Interviewer: The target is a phage ABA sandwich domain-containing protein from Paenibacillus.

Target sequence: MTQVKDKTDQQLNRALAELMGYSVTAKKGYWLKNPDGTIIADPFSRSTEEIAWTWAPDYCTDPAASLEVQAKALELNYKAYIDHLDEFVNTDELAICSEPSYRAIASLLLASPRERAEAAYVTLQGEK

Starting minibinder: YSDEEAKELERQYLAILAALTPEERSEFRRIGLKIQAERGYKPAETLEEAQEFRRKLRKAYEEIVKRRQ

The predicted pose of the binder on its target:
């Protein structure tokens, strides 16, 4: 739980990409493989595995990418995802006043890409 | 091409990523993926091919940084 906050953006992006079905294959260098099985070629034939992962989606920063993992997590377990996101977004429960459902919903809708990525990771990793 | 040349190309690529904001890196990645798709997702086998790809990535970087004005 607190371990996800200790990950760098790069660590979390890779972890989420793996959960979403991305992989890396080695053929004279390292190549990122999309979930559908197509290969995103590393343009430098001698690249490292670390460089191959730089071509995966930036879930922590790119709003569109973060919504992709949010959608996957909601499909898997929407209650868990919402609970986790609420925990990450509303670290101070006193910020939730007499109308917590409306303000809580607004804060969830305004969550950052990083917060979405964190909640999605915990949801996808914990649901088996 | 040589291991030294490959490491220099990797260094240049990583330097570009380090110089961009997170949002700019996302756009740079998108453009880079379009460039790779135009090449049929084939690795560069010669130094000339690798340098051509680097030049296209450098151009994408320059266009992104230009918007900072």
């Amino acid at each position: 739980m607190t371990q996800v906050k200790d990950k760098t953006d790069q660590q979390l992006n890779r972890a989420l990409a793996e959960l979403m079905g991305y992989s890396v294959t080695a053929k004279k260098g390292y190549w990122l493989k999309n979930p559908d099985g197509t290969i995103i070629a590393d343009p430098f034939s001698r690249s490292t595995e670390e460089i191959a992962w730089t071509w995966a989606p930036d879930y922590c920063t790119d709003p569109a990418a973060s919504l992709e993992v949010q959608a996957k997590a909601l499909e898997l377990n929407y209650k868990a995802y919402i609970d986790h996101l609420d925990e990450f977004v509303n670290t101070d429960e006193l910020a939730i006043c007499s109308e917590p459902s409306y303000r809580a919903i607004a804060s969830l809708l305004l969550a950052s890409p990083r917060e979405r990525a964190e909640a999605a990771y915990v949801t996808l990793q914990g649901e088996k | 091409y040589s291991d030294e040349e490959a490491k220099e190309l990797e260094r240049q690529y990583l330097a570009i990523l380090a110089a961009l904001t997170p949002e700019e890196r996302s756009e740079f990645r998108r453009i880079g993926l379009k460039i790779q798709a135009e090449r049929g997702y084939k690795p560069a086998e010669t130094l000339e091919e690798a340098q051509e790809f680097r030049r296209k990535l450098r151009k994408a970087y320059e266009e992104i940084v230009k918007r900072r004005q």

The structures, and the binding outcomes judged from their interfaces, are computed rather than measured.

The first step changes the binder by S2->T + D3->N + R29->M + G32->N. What do the original residues touch?

Designer: The backbone of S2 hydrogen-bonds to target R46, and D3 forms a salt bridge with it. R29 hydrogen-bonds to the target backbone at W55 and A56, while G32 grazes W55. The variant is predicted to bind worse and has no reliable pose. Methionine cannot make arginine's hydrogen bonds, which may contribute.

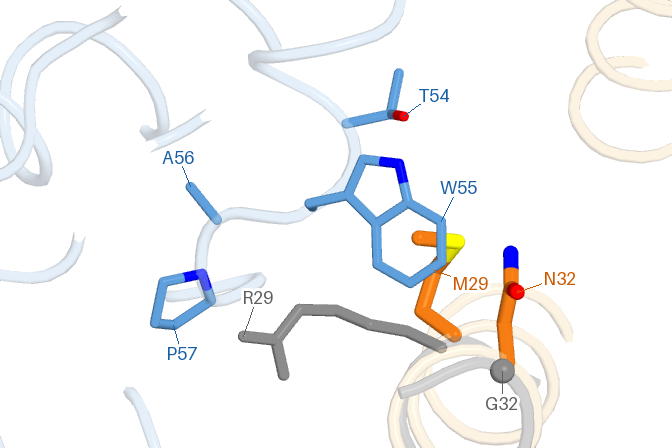
R29->M and G32->N near target T54, W55, A56 and P57, with old side chains gray, new ones orange and target residues blue. Here and below, any dashes link polar atoms that lie close in one sampled model; the text goes by what most predictions agree on, which may be fewer bonds.

Interviewer: Back on the starting design, what about D3->T + L9->M?

Designer: D3 pairs with target R46, and L9 rests against target F44. Predicted binding is about the same, so neither substitution is kept. M9 still meets F44, but T3 makes no lasting contact. A new hydrogen bond from binder E10 to the target's S47 backbone may help offset the lost salt bridge.

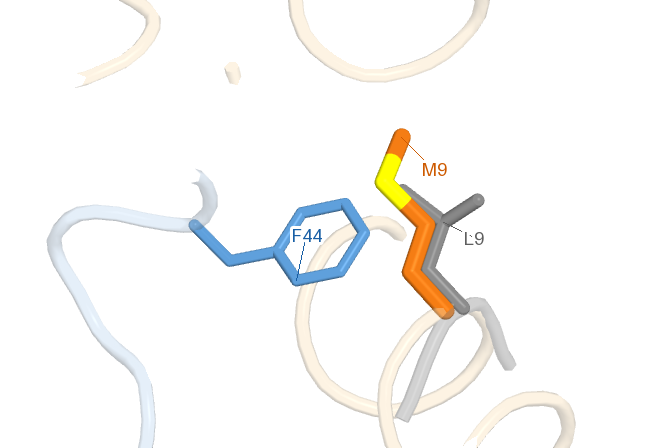
L9->M beside target F44.

Interviewer: How does Y13->V + Q36->T fare?

Designer: Y13 lies against target F44, I51, T54 and W55 and hydrogen-bonds to T54. Q36 bonds to the target's A41 backbone. This pair is predicted to bind worse than the start, with its placement uncertain. Both replacements are probably too short to reach those partners.

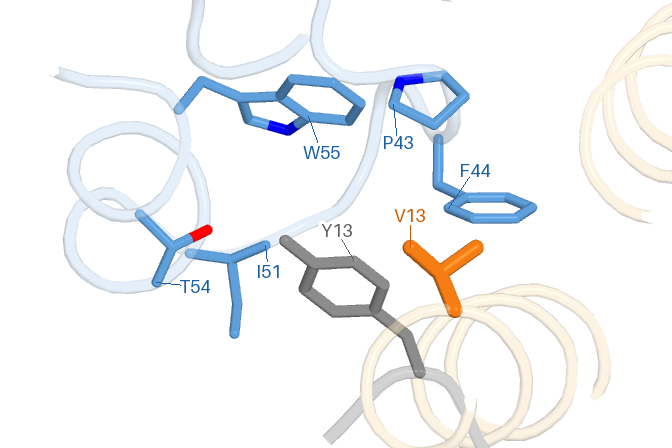
Y13->V among target P43, F44, I51, T54 and W55.

Interviewer: And Y1->D + E10->D + E23->K + L33->S?

Designer: Y1's backbone bonds to target R46. E10 touches target I51, E23 target T61, and L33 target I40 and W55. The prediction is worse binding than the start, without a dependable pose. Serine may leave a hydrophobic patch uncovered, though any of the four could be responsible.

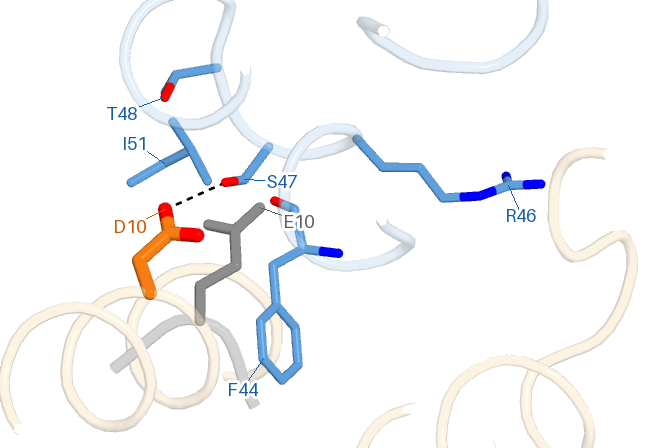
E10->D near target F44, R46, S47, T48 and I51.

Interviewer: What happens with R11->K + G32->R?

Designer: R11 has no regular partner, and G32 only brushes target W55. This design is predicted to bind better and becomes the running best. R32 lies along W55 and hydrogen-bonds to the target's T54 backbone, while binder Y1 gains bonds to the target backbone. Arginine plausibly fills space that glycine leaves empty, offering both a nonpolar stem and a hydrogen-bonding tip, although its effect is not isolated.

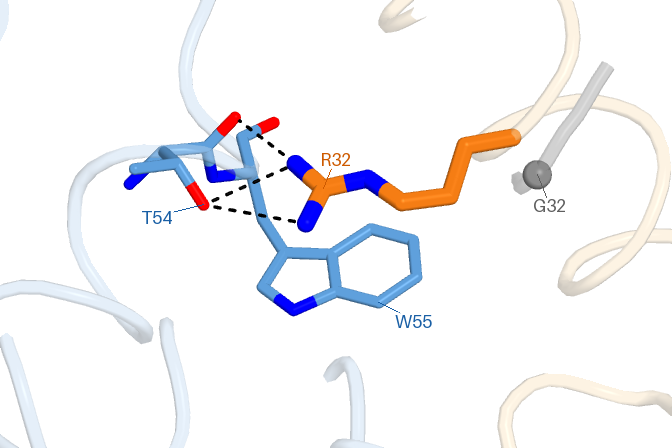
G32->R beside target T54 and W55.

Interviewer: From there, what does R32->A + L33->I + K42->R + L57->G do?

Designer: R32 has those new contacts, and L33 also touches target W55. K42 skims target A41 and P43, and L57 meets target F44. The variant is predicted to bind worse, and its pose is unresolved. Losing arginine's reach could matter, as could placing a flexible glycine in the third helix.

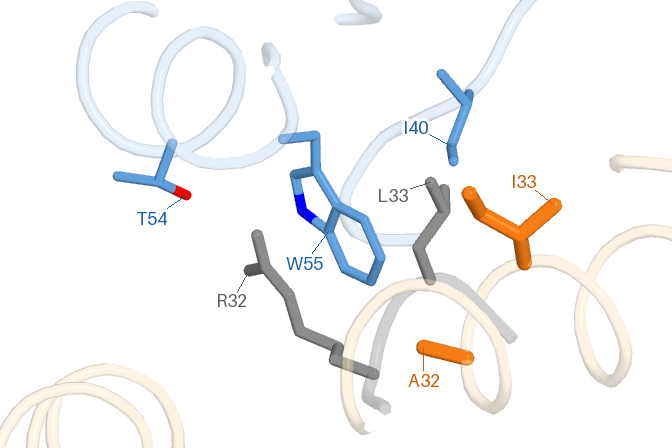
R32->A and L33->I near target I40, T54 and W55.

Interviewer: What about Y1->E + D3->L + L33->F + P43->G?

Designer: Y1 hydrogen-bonds along the target loop from P43 to R46, and D3 pairs with R46. L33 touches target W55, and the binder's own P43 sits against target W31 and A41. Predicted binding is far worse, with no trustworthy pose. Glycine may loosen the binder's loop, and phenylalanine may crowd W55.

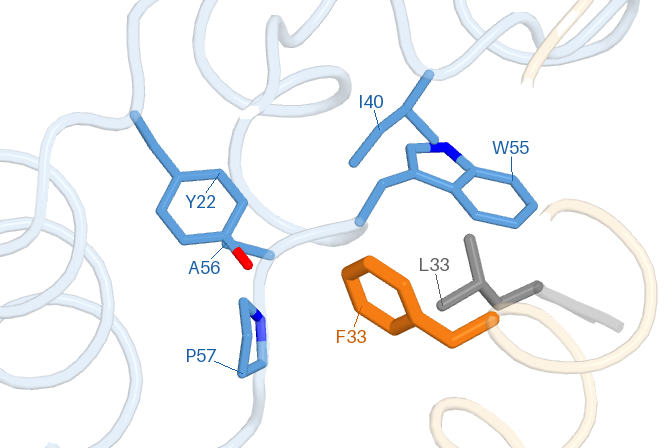
L33->F among target Y22, I40, W55, A56 and P57.

Interviewer: Next comes Y1->M + Q36->A + A50->V + R54->L. What changes?

Designer: Y1 has that loop network, and Q36 bonds to the target's A41 backbone. A50 hardly reaches target P43 and F44, and R54 has no stable contact. The result is predicted to bind far better, so all four carry forward. V50 now presses against target P43 and F44, and L54 joins it on F44. M1 touches target R46, and A36 target W55. Enclosing the target's proline and phenylalanine with nonpolar side chains likely outweighs the lost polar contacts.

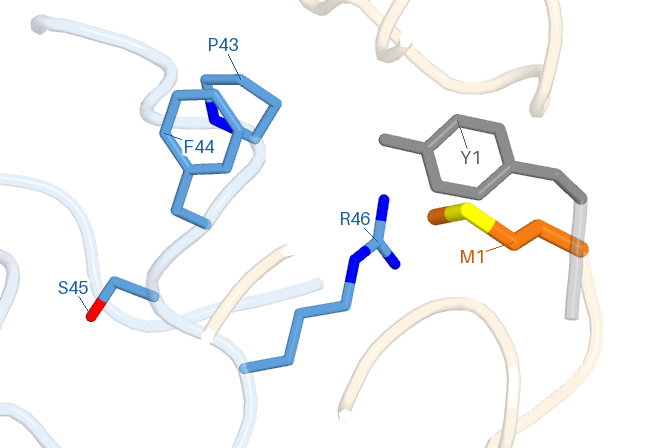
Y1->M beside target P43, F44, S45 and R46.

Interviewer: How does L17->H + F53->Y compare with that?

Designer: L17 contacts target T54, while F53 spans target P43, F44 and W55. The pair is predicted to bind worse. H17 keeps its neighbor, but Y53 loses W55. Both substitutions add polarity, which may be unwelcome in these packed positions.

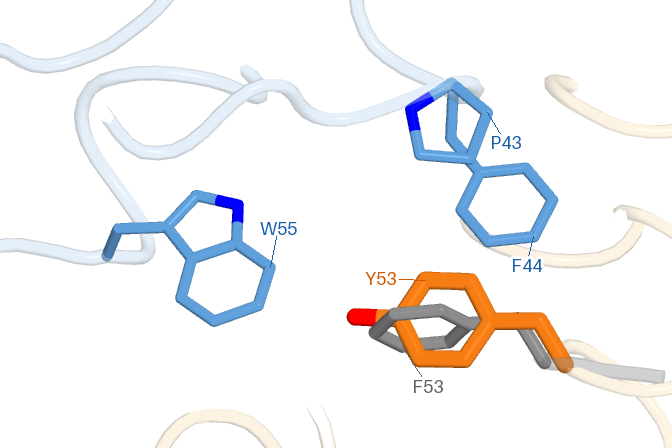
F53->Y near target P43, F44 and W55.

Interviewer: And L17->I + R32->F + L33->V + F53->A?

Designer: L17 and R32 engage target T54, and R32, L33 and F53 all touch target W55. Modelled binding is far worse, and no clear pose emerges. The combination probably dismantles the packing around W55, besides removing arginine's hydrogen bond.

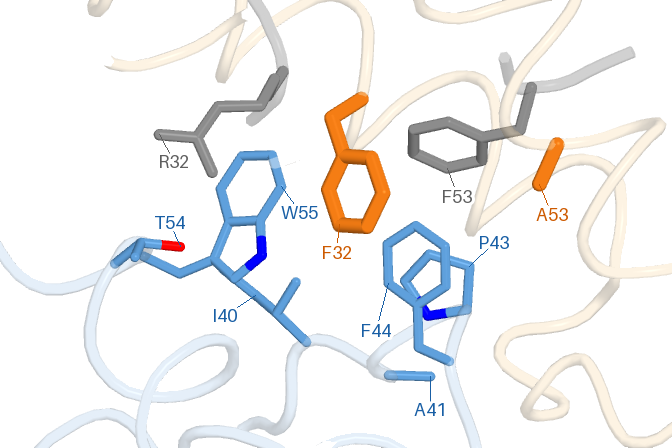
R32->F and F53->A among target I40, A41, P43, F44, T54 and W55.

Interviewer: What about I35->L + E62->K?

Designer: Neither binder residue consistently touches the target. The variant is predicted to bind better and becomes the running best. The new residues make no lasting contact either, so the contacts do not explain the gain.

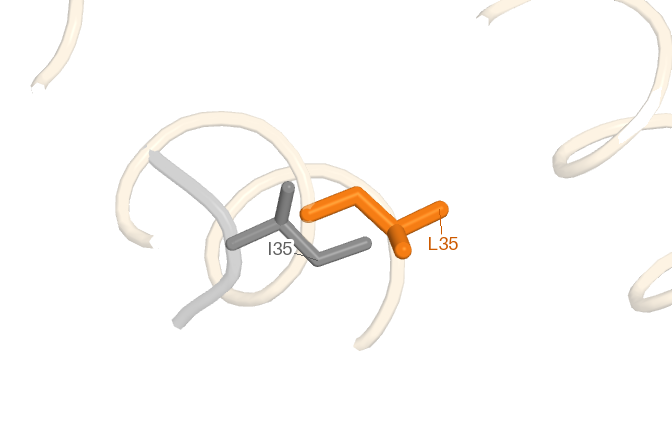
I35->L, with no target residue close enough to be drawn.

Interviewer: With those kept, what does S26->K + Y41->F do?

Designer: S26 hydrogen-bonds to target D58. Y41 leans on target I40 and shares a backbone hydrogen bond with A41. This step is predicted to bind far worse, leaving the pose uncertain. Lysine may be too long despite the acidic neighbors, or the change at binder position 41 may be costly.

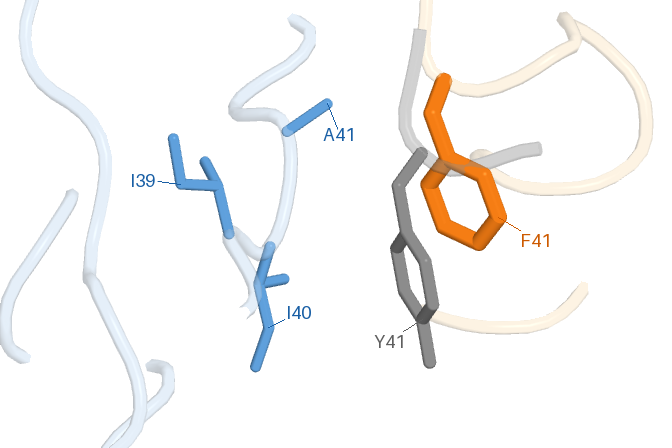
Y41->F beside target I39, I40 and A41.

Interviewer: How about E10->D + P22->S?

Designer: E10 touches target F44 and I51 and hydrogen-bonds to the R46 and S47 backbone and the S47 side chain. P22 rests on target T61. Here the prediction is worse binding. D10 touches target S47 and I51 without those bonds, while S22 gains one to target D9. Aspartate, one carbon shorter, seems unable to reproduce glutamate's network.

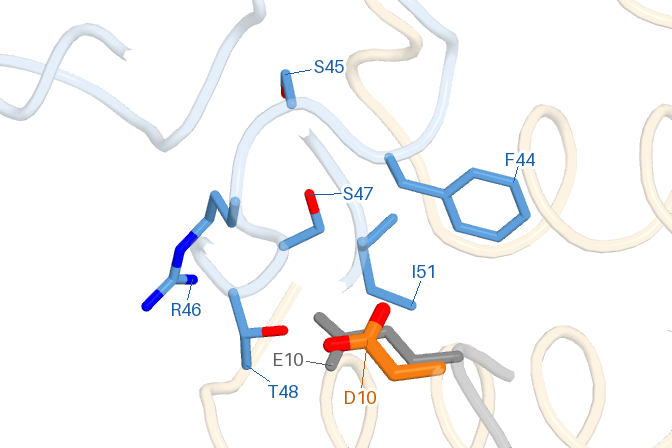
E10->D near target F44, S45, R46, S47, T48 and I51.

Interviewer: What follows from Y13->T + Y41->F?

Designer: Y13 contacts target F44 and I51 and bonds to T54, while Y41 engages target I40 and A41. The design is predicted to bind far worse. T13 only grazes F44, and F41 keeps I40 but loses the backbone bond. Removing the large ring at binder position 13 is a likely cause, though Y41->F also appears in an earlier large loss.

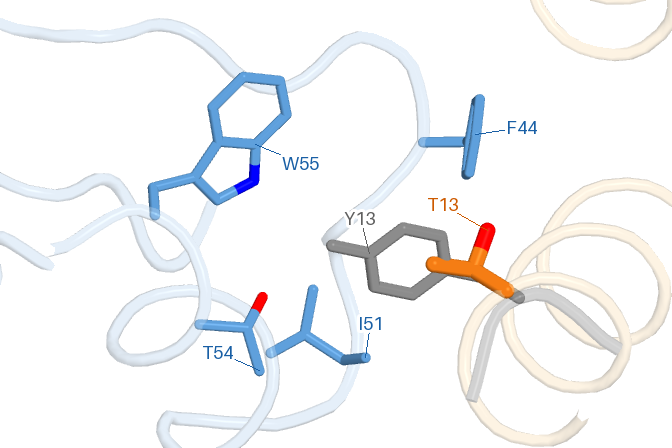
Y13->T among target F44, I51, T54 and W55.

Interviewer: And Y13->V + L54->M?

Designer: Y13 starts with the same contacts, and L54 lies against target F44. Again, predicted binding is far worse. V13 retains target F44 and I51, and M54 retains F44, but the hydrogen bond from position 13 to target T54 disappears. This suggests that a small hydrophobic residue cannot replace tyrosine's reach and hydroxyl.

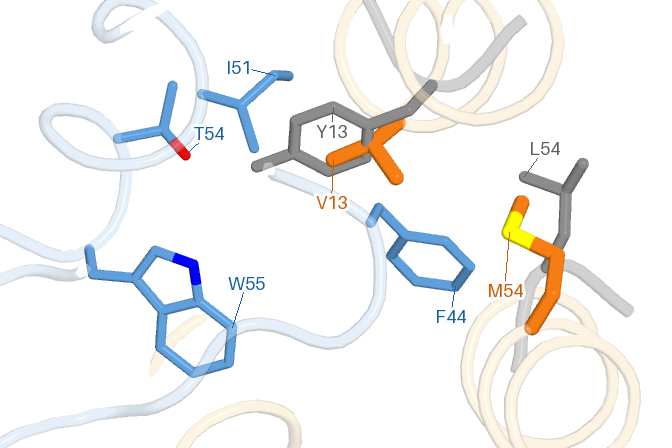
Y13->V and L54->M near target F44, I51, T54 and W55.

Interviewer: What does R25->S + R29->L give?

Designer: R25 has no consistent partner. R29 runs along target W55, A56 and P57, bonding to the backbone of the first two. The variant is predicted to bind far worse and cannot be placed reliably. Leucine's side chain donates no hydrogen bonds, a plausible reason.

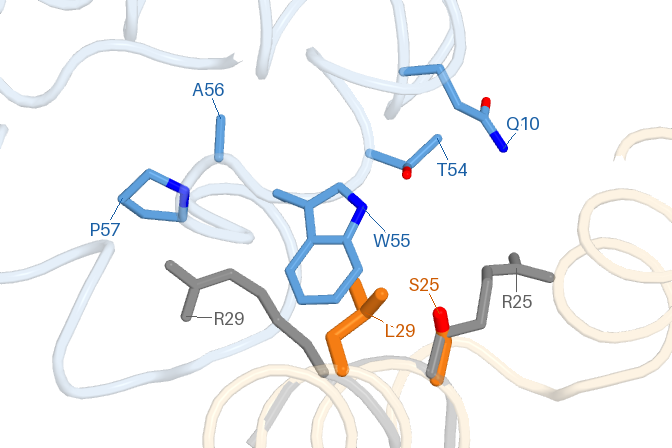
R29->L and R25->S laid onto the earlier design's pose, near target Q10, T54, W55, A56 and P57.

Interviewer: What about R29->A + E45->W?

Designer: R29 holds that same stretch of backbone, while E45 has no lasting contact. This too is predicted to bind far worse. A29 loses touch with the target, although W45 bonds to the target's A41 backbone and meets its P43. Every variant replacing R29 fares worse, which points to arginine as an anchor.

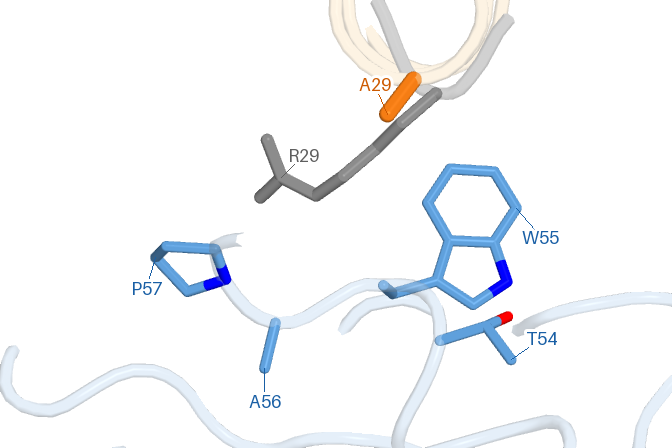
R29->A beside target T54, W55, A56 and P57.

Interviewer: How does E10->R + L17->Q + S26->E + F53->M turn out?

Designer: E10 bonds to target R46 and S47, and S26 to target D58. L17 touches target T54, and F53 target P43, F44 and W55. Far worse binding is predicted, with no convincing pose. Charge repulsion may contribute, since arginine would sit near target R46 and glutamate near target D58.

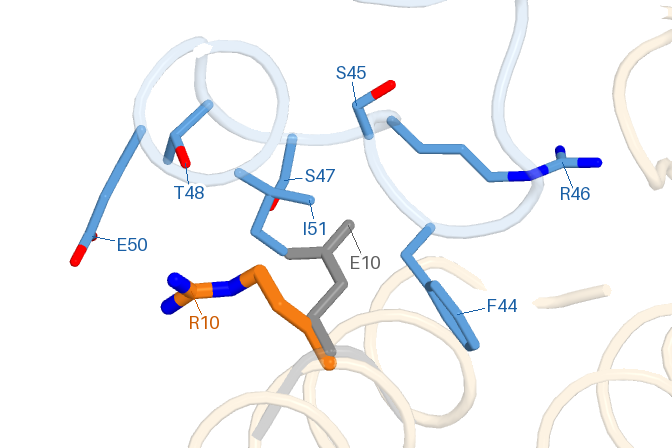
E10->R laid onto the earlier design's pose, near target F44, R46, S47, E50 and I51.

Interviewer: And S26->V + Y41->N + L57->A?

Designer: S26 bonds to target D58, Y41 engages target I40 and A41, and L57 touches target F44. This design is predicted to bind better and becomes the running best. V26 fits against target D58, T61 and D62, and N41 hydrogen-bonds to the target backbone at I39 and A41. A57 makes no regular contact. Binder Y13 also gains a bond to target W55, and binder R30 a salt bridge to target D62. Together, these gains apparently outweigh the lost leucine contact.

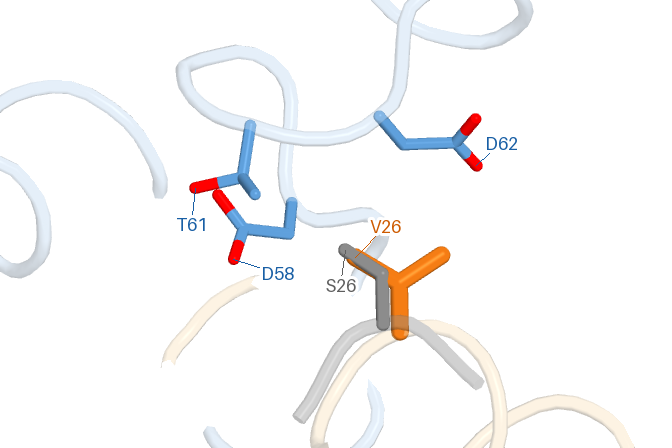
S26->V beside target D58, T61 and D62.

Interviewer: Which design is best overall?

Designer: That one, which is predicted to bind far better than the start and has a confidently modelled interface. It carries Y1->M + R11->K + S26->V + G32->R + I35->L + Q36->A + Y41->N + A50->V + R54->L + L57->A + E62->K.

Final sequence: MSDEEAKELEKQYLAILAALTPEERVEFRRIRLKLAAERGNKPAETLEEVQEFLRKARKAYKEIVKRRQ

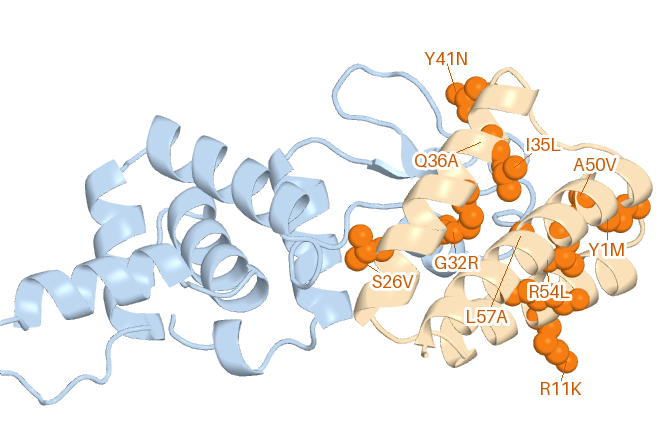
The whole final complex, with the target pale blue, the binder pale orange and side chains that differ from the start as orange spheres.

Interviewer: So what does this target want from a binder?

Designer: The predictions favor nonpolar cover for target P43, F44, I51 and W55. Binder V50, F53 and L54 gather around F44, Y13 and L14 cover I51, and R32, L33, A36 and F53 surround W55.

They also favor side chains that reach the target's backbone with hydrogen bonds: arginine at binder positions 29 and 32, glutamate at 10 and asparagine at 41. Tyrosine at 13 supplies both packing and hydrogen bonding, and a compact residue appears to suit 26.

They disfavor shortening binder positions 10 or 13, replacing either of those arginines, giving up L33 or F53, and placing phenylalanine at 41 or a long charged residue at 26. Because the substitutions come in groups, each preference for a single position remains an inference.